A methionine in a loop stands out among the otherwise helical residues of this site on the target, an anti-sigma factor antagonist from Leptospiraceae. The binder is a 122-residue nanobody.

Target sequence: MDVQVKDDIRIIKFSGAILKVDSDEIEKELSKLTQSSVKKIILDLTKVHNICSTALGIFVATKRKLKPMNGDIKVIVVDEDLIQLFEITMLDKVFEIFPDLSAAMEGFQLDEEDSN

Starting nanobody: QVQLVESGGGLVQAGASLRLSCAASGSISSVEIYNVGWYRQAPGKQRELVAAIEVIAEETNYADSVKGRFTISRDRAKNMVYLQMNSLKPEDTAVYYCNFRYEYDDKYYESWGQGTQVTVSS

Computed backbone of the complex, before any changes:
Amino acid sequence: MDVQVKDDIRIIKFSGAILKVDSDEIEKELSKLTQSSVKKIILDLTKVHNICSTALGIFVATKRKLKPMNGDIKVIVVDEDLIQLFEITMLDKVFEIFPDLSAAMEGFQLDEEDSN
Amino acid sequence: QVQLVESGGGLVQAGASLRLSCAASGSISSVEIYNVGWYRQAPGKQRELVAAIEVIAEETNYADSVKGRFTISRDRAKNMVYLQMNSLKPEDTAVYYCNFRYEYDDKYYESWGQGTQVTVSS
């Protein structure tokens, strides 16, 4: 799990399978970000092929924490099986899904323009 | 493996109410259920969603045709899912299926029941 910073956005890159055993660390790292007044998070899942339901729940909880702060989580998903997972869990209706980092960052820019 | 059995269907007049039940059994305590739902299939039509509880997204969804008339609910302790169907119309005539979607050993599965017939006469 790698964290990058671009402007006021935190980009968290995962790889492989996100399993139940990984969930405690993920929750701790996301909590640190939301407690530090970070408002914009991108989950880079381009190298991910599976995510456990516990981790998906942590992502949803984090998004809900950010909402009162006018923040959000956006996700990058390219794997067809992972896109299907977001569809069967209805998380494609919770998260905006993007094909690459440039698109996700543009999504945050467009959000700010719409709020004006 | 999760087995599902629906019950509560029958023949009723338009305007009546029915309550469908779905009993889940088998390895139910070993899985993480993330979606429970009711689907229906009328003759010559594709199976369509009626109502679902999305556990991860924390949402409840209804088909537009049943909003305000049908209510899905779940009793986790009894491993039951219910569909309360009020103000039934002939257009609600179909076989109703229960569906559970669950995760086991970091993989995603689903189970369907055998269905229960609901017939609404005018």
């Amino acid at each position: 799990m790698d964290v990058q910073v671009k402007d006021d956005i935190r980009i968290i890159k995962f790889s492989g399978a996100i399993l139940k055993v990984d969930s405690d660390e993920i929750e701790k790292e996301l909590s640190k970000l939301t407690q530090s007044s970070v408002k914009k998070i991108i989950l880079d899942l381009t190298k991910v092929h599976n995510i456990c339901s516990t981790a998906l729940g942590i992502f949803v909880a984090t998004k809900r924490k950010l909402k009162p702060m006018n923040g959000d989580i956006k996700v990058i998903v390219v794997d067809e099986d992972l896109i299907q997972l977001f569809e069967i869990t209805m998380l494609d209706k919770v998260f905006e899904i993007f094909p690459d980092l440039s698109a996700a960052m543009e999504g945050f820019q467009l959000d700010e323009e719409d709020s004006n | 493996q999760v087995q599902l059995v629906e019950s509560g269907g029958g023949l009723v007049q338009a305007g009546a109410s029915l309550r469908l039940s779905c009993a889940a059994s088998g390895s139910i305590s070993s899985v993480e259920i993330y979606n429970v739902g009711w689907y229906r299939q009328a003759p010559g039509k594709q199976r369509e969603l009626v109502a679902a509880i999305e556990v991860i997204a924390e949402e409840t969804n209804y088909a537009d045709s049943v909003k305000g008339r049908f209510t899905i609910s779940r009793d986790r302790a009894k491993n039951m899912v219910y569909l309360q169907m009020n103000s039934l119309k002939p257009e609600d005539t179909a076989v109703y299926y229960c569906n559970f979607r669950y995760e086991y050993d970091d993989k995603y599965y689903e189970s369907w029941g055998q269905g229960t017939q609901v017939t609404v006469s005018s």

All structures and outcomes here are computed predictions, and none is confirmed by experiment. Numbering runs sequentially along each chain and follows no antibody scheme. Every mutation is made in the template, the best binder so far, which is initially the starting nanobody.

## Mutant 1: p.Glu32Gln/p.Asn61Asp

In CDR1, Glu32 forms a salt bridge with target Lys20, while Asn61 in CDR2 grazes target Met90. With both mutations in place, the nanobody is predicted to bind less well, and the template is unchanged.

Gln32 only brushes target Ser53, Asp61 rests against Met90, and binder Tyr34 loses contact with target Ile88. The missing salt bridge is a plausible cause, although the two mutations are not separated here.

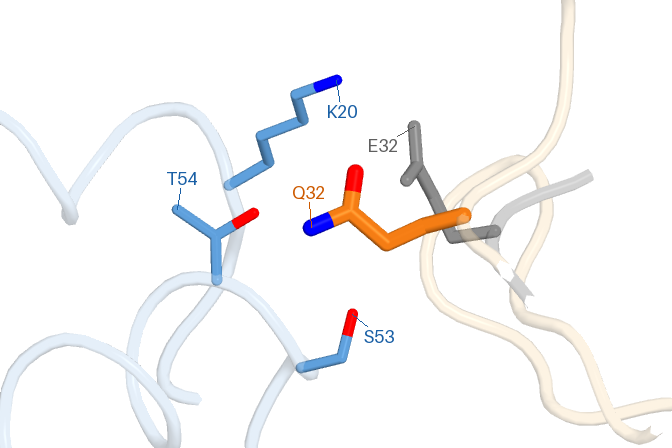
The p.Glu32Gln site, with the old side chain in gray, the new one in orange, and target Lys20, Ser53 and Thr54 in blue. In every panel, a dashed line is a polar contact in that particular model; the text follows the consensus of the predictions, so the two can differ.

## Mutant 2: p.Tyr109Glu

Tyr109 in CDR3 makes no consistent contact with the target. The binder with p.Tyr109Glu is expected to bind more tightly than the template, and replaces it.

Glu109 likewise has no settled partner, but its neighbor Tyr108 now packs against target Ser53. The benefit may be indirect, through an adjustment of CDR3.

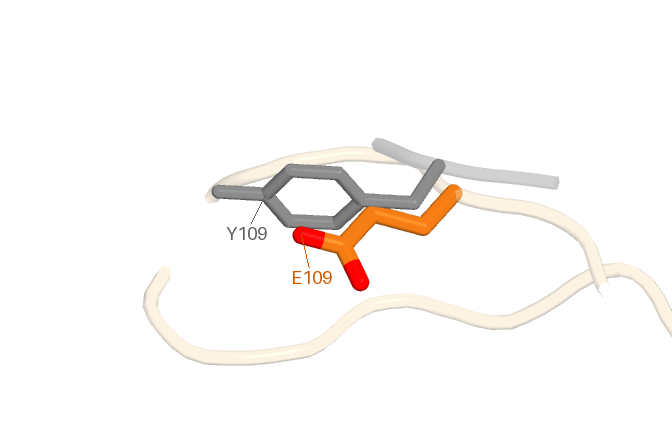
The p.Tyr109Glu site, with no target residue near enough to be drawn.

## Mutant 3: p.Ala57Phe

Ala57 in CDR2 hydrogen-bonds through its backbone to target Arg64. In silico, p.Ala57Phe should lower affinity, and it is not retained.

Phe57 keeps that bond and reaches target Met90, Leu91 and Val94, while binder Tyr108 gains target Thr89. However, binder Tyr34 and Ile56 lose target Ile88 and Ser53, respectively. The ring may win its contacts by unsettling existing packing.

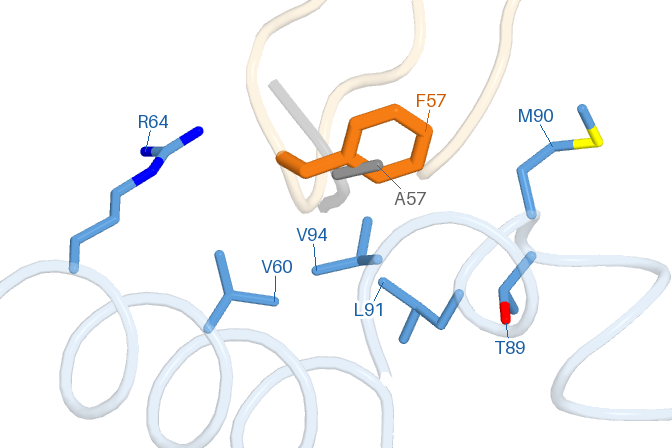
The p.Ala57Phe site beside target Arg64, Met90, Leu91 and Val94.

## Mutant 4: p.Tyr108His

Tyr108 in CDR3 hydrogen-bonds to the backbone of target Ile51 and Ser53 and lies against Ser53, Leu85 and Ile88. Under p.Tyr108His, the modelled interface becomes much weaker, so tyrosine stays.

His108 keeps only the Ile51 bond and the Leu85 contact. Binder Tyr34 also parts from target Ile88, and binder Ile56 from target Thr89. The smaller, more polar ring probably covers this nonpolar patch poorly.

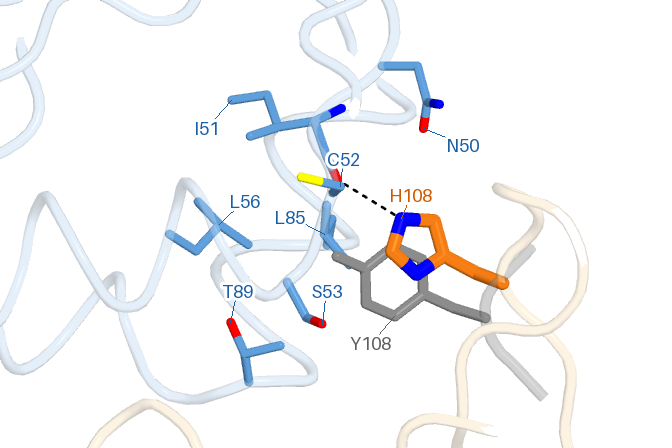
The p.Tyr108His site near target Ile51, Ser53 and Leu85.

## Mutant 5: p.Glu54Ile

Glu54 in CDR2 lies against target Met90. Should the binder carry p.Glu54Ile, its predicted affinity rises, and this mutant becomes the template.

Ile54 contacts both Met90 and target Val94, and the binder shifts on the target. Binder Asn35 now touches Met90 and hydrogen-bonds to the backbone of target Ile88. Binder Glu32 trades its salt bridge with target Lys20 for a hydrogen bond to Ser53, while binder Glu58 loses its bridge to target Arg64. A branched hydrocarbon likely suits this greasy surface better than a carboxylate, though the repositioning may also contribute.

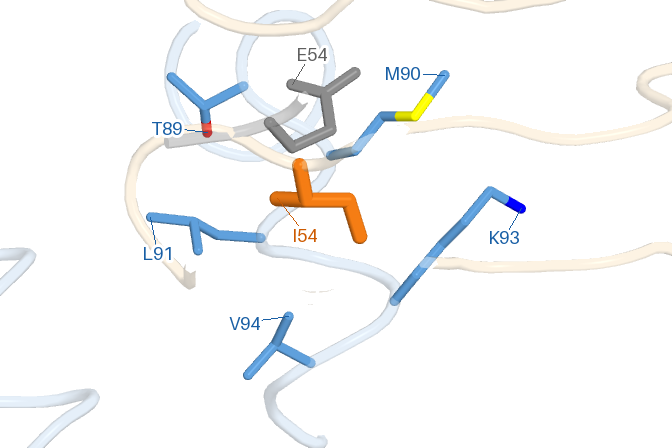
The p.Glu54Ile site with target Met90, Lys93 and Val94.

## Mutant 6: p.Ile54Phe

The newly installed Ile54 spans target Met90 and Val94. With p.Ile54Phe in place, the nanobody is predicted to bind far less well, and isoleucine is kept.

Phe54 touches target Met90 and Lys93 but not Val94. Binder Asn35 loses its hydrogen bond, and framework Leu49 loses both Met90 and Lys93. Hydrophobicity alone seems insufficient, as a broad, rigid ring may fit badly here.

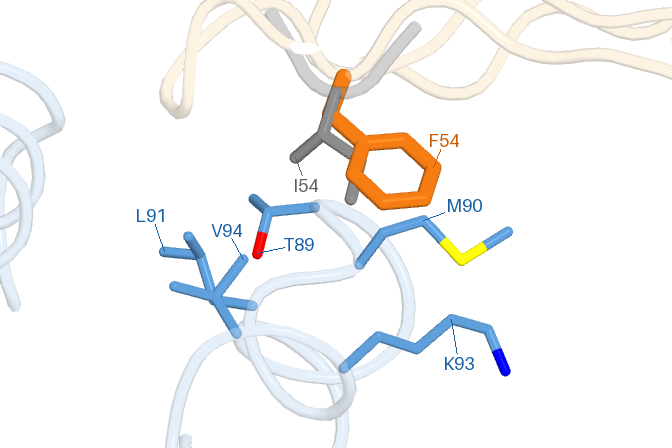
The p.Ile54Phe site with target Met90, Lys93 and Val94.

## Mutant 7: p.Ala52Arg

Ala52 in CDR2 also sits against target Met90. The binder with p.Ala52Arg is expected to bind much less tightly than the template and is set aside.

Arg52 still contacts Met90, but binder Leu49 separates from target Met90 and Lys93, and binder Ile54 from target Val94. A long, positively charged side chain is probably costly in these largely nonpolar surroundings.

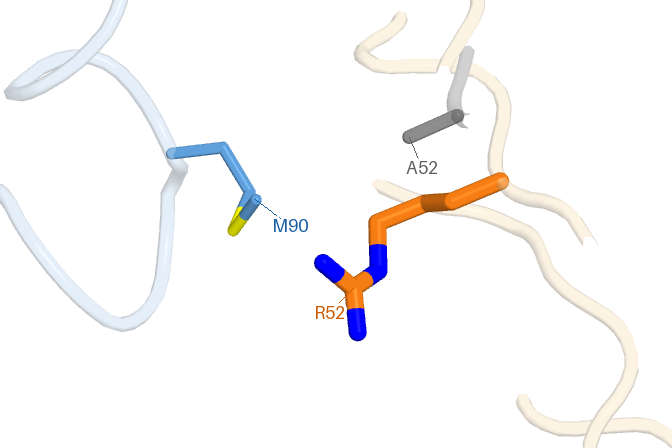
The p.Ala52Arg site next to target Met90.

## Mutant 8: p.Asn35Ala/p.Glu103Arg

Asn35 in CDR1 contacts target Met90 and hydrogen-bonds to the backbone of Ile88. Glu103 in CDR3 has no persistent target partner in this template. In silico, the pair should raise affinity, and both mutations are carried forward.

Ala35 keeps Met90 without the hydrogen bond, and Arg103 remains unengaged. Binder Arg101 gains packing with Met90, and binder Glu110 with Ile88. A smaller residue at position 35 may let its neighbors settle closer, but the charge reversal could also matter, so neither mutation can be credited alone.

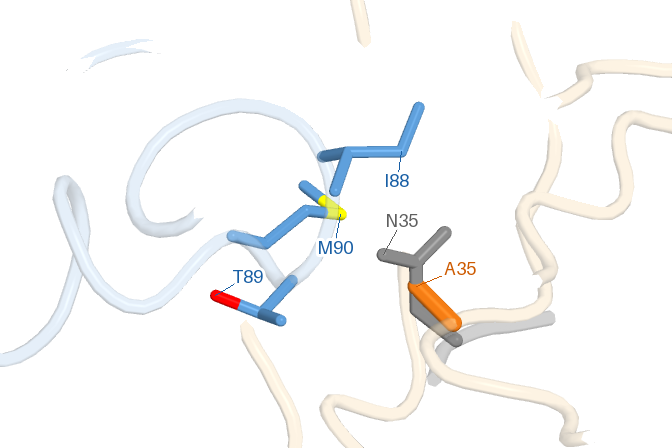
The p.Asn35Ala site beside target Ile88, Thr89 and Met90.

## Mutant 9: p.Asn61Asp/p.Glu110Ile

Binder Asn61 now skims target Lys93, and Glu110 in CDR3 rests on target Ile88. Under these mutations, the modelled interface is neither clearly stronger nor weaker, and the template stands.

Asp61 and Ile110 reproduce the old contacts. Both positions appear tolerant, unless opposing effects cancel.

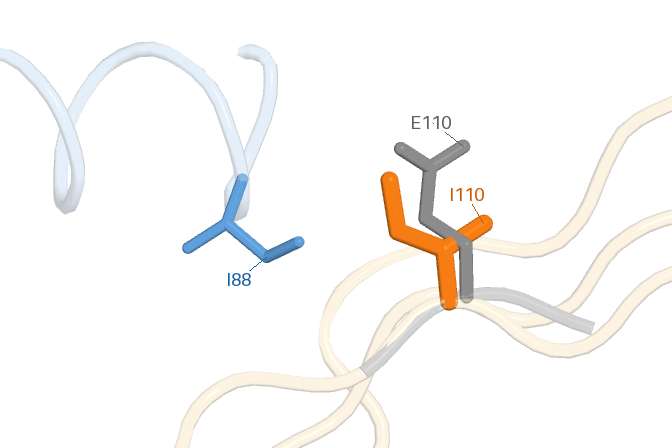
The p.Glu110Ile site next to target Ile88.

## Mutant 10: p.Ala52Trp

Binder Ala52 presents its methyl group to target Met90. Should the binder carry p.Ala52Trp, its predicted affinity holds roughly steady, and alanine remains.

Trp52 reaches target Met90 and Lys93, perhaps offsetting the contacts lost between binder Leu49 and Met90 and between binder Ile54 and target Val94. Since this large ring is tolerated, the arginine penalty more likely reflects charge than size alone.

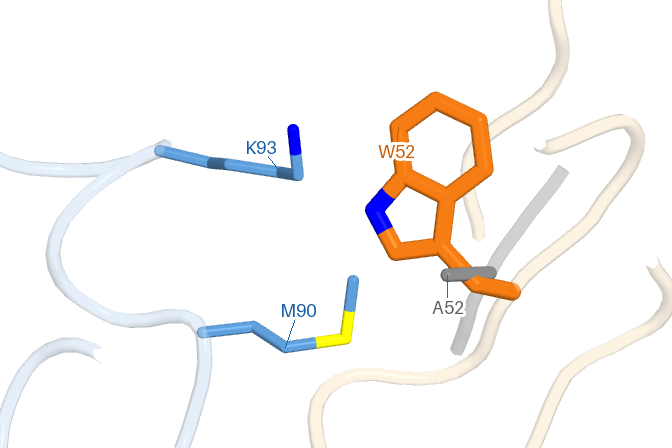
The p.Ala52Trp site with target Met90 and Lys93.

## Mutant 11: p.Ile56Ser

Ile56 in CDR2 nestles among target Ser53, Leu56, Thr89 and Leu91. With p.Ile56Ser in place, predicted binding is far poorer, and the mutation is dropped.

Ser56 makes only glancing contact with target Val60 and Leu91. Binder Glu32 loses its bond to Ser53, and binder Glu58 replaces Glu59 in bridging to target Arg64. Serine probably leaves a mostly hydrophobic hollow unfilled, which new contacts elsewhere do not make up for.

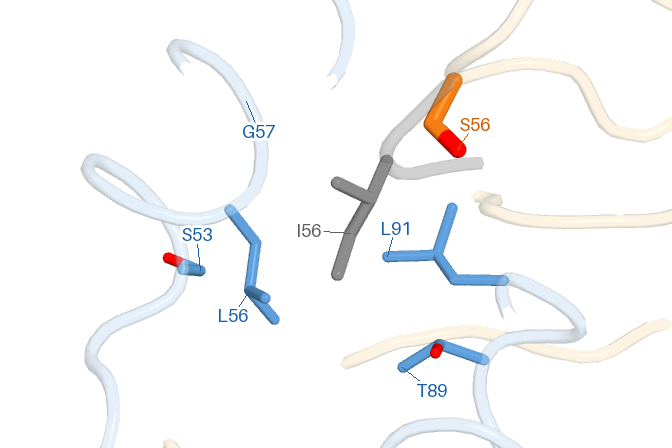
The p.Ile56Ser site among target Ser53, Leu56, Thr89 and Leu91.

## Mutant 12: p.Ile54Tyr/p.Tyr108Phe

Binder Ile54 contacts target Met90 and Val94, while binder Tyr108 now lies along target Gln84, Leu85 and Ile88. The double mutant is expected to bind much less tightly than the template and is not kept.

Phe108 preserves the tyrosine's contacts. Tyr54 holds Met90 but misses Val94, and binder Ala35, Leu49 and Ala52 all lose Met90. Crowding by a ring at position 54 would agree with mutant 6, although p.Tyr108Phe may add to the loss.

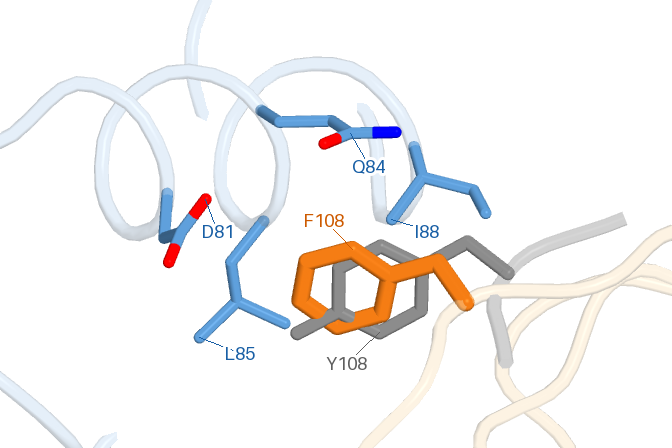
The p.Tyr108Phe site with target Asp81, Gln84, Leu85 and Ile88.

## Mutant 13: p.Glu110Thr

Binder Glu110 leans on target Ile88. In silico, p.Glu110Thr should leave affinity essentially unaltered, and the template is retained.

The shorter Thr110 scarcely reaches Ile88. Together with mutant 9, this suggests that the contact contributes little.

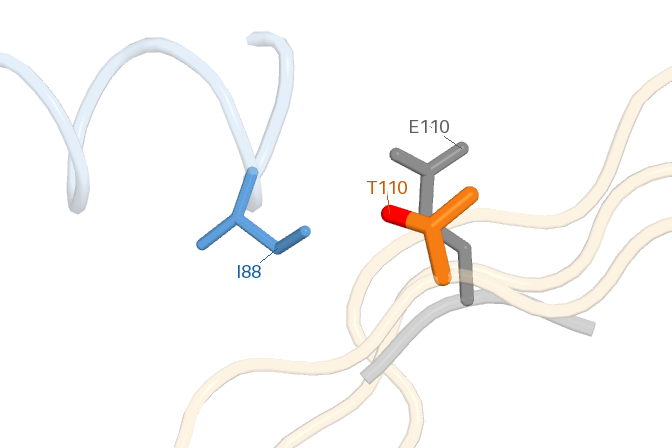
The p.Glu110Thr site next to target Ile88.

## Mutant 14: p.Ile56Leu

Binder Ile56, which meets target Ser53, Leu56, Thr89 and Leu91, is exchanged for its isomer. Under p.Ile56Leu, the computed interface becomes weaker, so isoleucine stays.

The leucine keeps all those partners except Ser53. Binder Tyr34 loses target Ile88, binder Ala57 loses target Val60, and binder Glu59 loses its salt bridge to target Arg64. The penalty is smaller than with serine, suggesting that both nonpolar bulk and branching near the backbone matter.

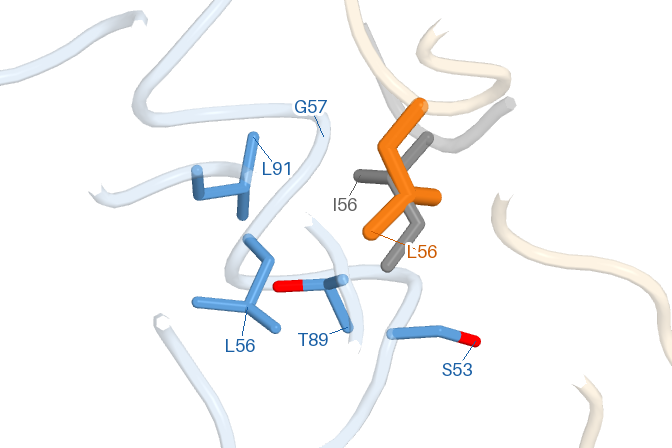
The p.Ile56Leu site among target Ser53, Leu56, Thr89 and Leu91.

## Mutant 15: p.Ala57Thr/p.Tyr108Phe

Binder Ala57 touches target Val60 and bonds through its backbone to Arg64. Binder Tyr108 covers target Gln84, Leu85 and Ile88. Should the binder carry both mutations, its predicted affinity falls steeply, and neither is adopted.

Both new residues keep these contacts, yet binder Ile54, Ile56 and Arg101 lose target Val94, Ser53 and Met90, respectively. Added bulk at position 57 or the missing tyrosine hydroxyl could be responsible, and the contacts do not settle which.

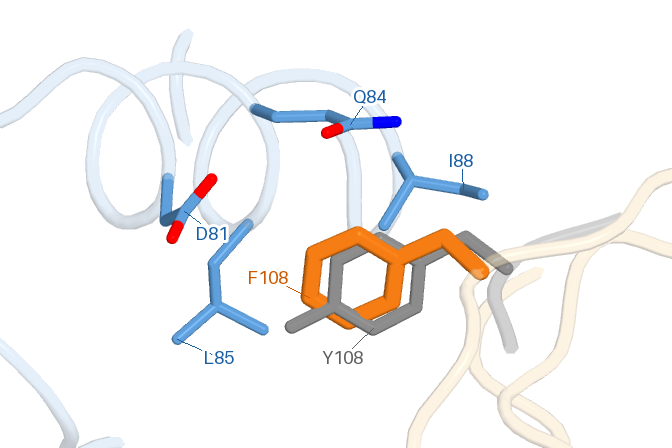
The p.Tyr108Phe site in this mutant, beside target Gln84, Leu85 and Ile88.

## Mutant 16: p.Ile54Phe/p.Arg101Gly

Binder Ile54 contacts target Met90 and Val94. Arg101 in CDR3 hydrogen-bonds to the backbone of target Glu87 and stretches across Ile88 and Met90. With both mutations in place, the nanobody is predicted to bind far more weakly, and the template is unchanged.

The binder moves, leaving Phe54 against target Thr89 and Met90 and Gly101 without a stable partner. Binder Ala35, Leu49 and Ala52 all release Met90. Removing the arginine plausibly hurts, but p.Ile54Phe alone already carries a large penalty in mutant 6.

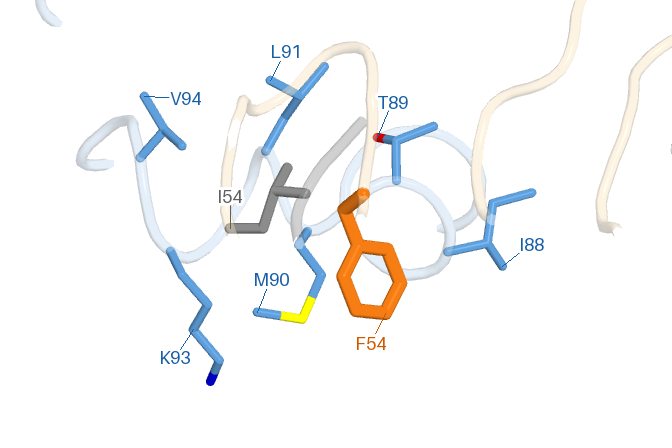
The p.Ile54Phe site near target Ile88, Thr89, Met90 and Val94.

## Final design and preferences of the site

The best design is mutant 8, which carries p.Asn35Ala/p.Glu54Ile/p.Glu103Arg/p.Tyr109Glu. It is predicted to bind far better than the starting nanobody, and its interface is modelled with confidence.

Final sequence: QVQLVESGGGLVQAGASLRLSCAASGSISSVEIYAVGWYRQAPGKQRELVAAIIVIAEETNYADSVKGRFTISRDRAKNMVYLQMNSLKPEDTAVYYCNFRYRYDDKYEESWGQGTQVTVSS

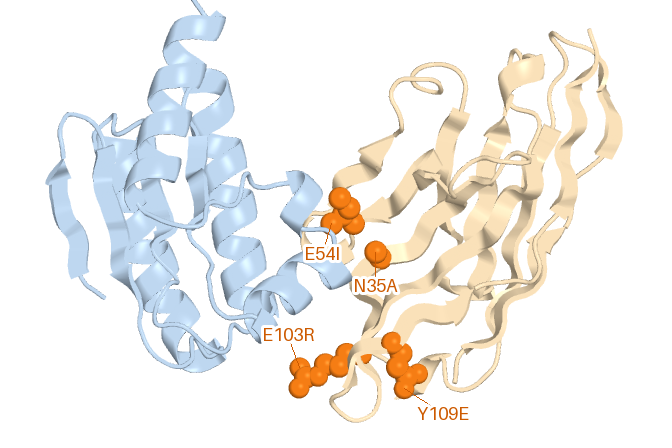
The whole final complex, with the target pale blue, the binder pale orange and the side chains that differ from the start as orange spheres.

The predictions favor a closely fitted, largely nonpolar surround for target Met90, supplied by binder Ala35, Leu49, Ala52 and Ile54 together with Arg101. Isoleucine is the preferred residue among those tried at binder position 54, where it also reaches target Val94, and at position 56, where it meets target Ser53, Leu56, Thr89 and Leu91. Tyrosine is favored at position 108, against target Gln84, Leu85 and Ile88, and alanine at position 57, beside target Val60 and Arg64. Polar links from binder Glu32, Glu59 and Arg101 accompany this packing, while position 110 tolerates varied side chains.

The predictions disfavor aromatic rings or glutamate at binder position 54, arginine at 52, serine or even leucine at 56, a bulky ring at 57 and histidine at 108. Overall, they favor side chains whose shape preserves the packing around target Ile88 and Met90 over those that merely add hydrophobic bulk.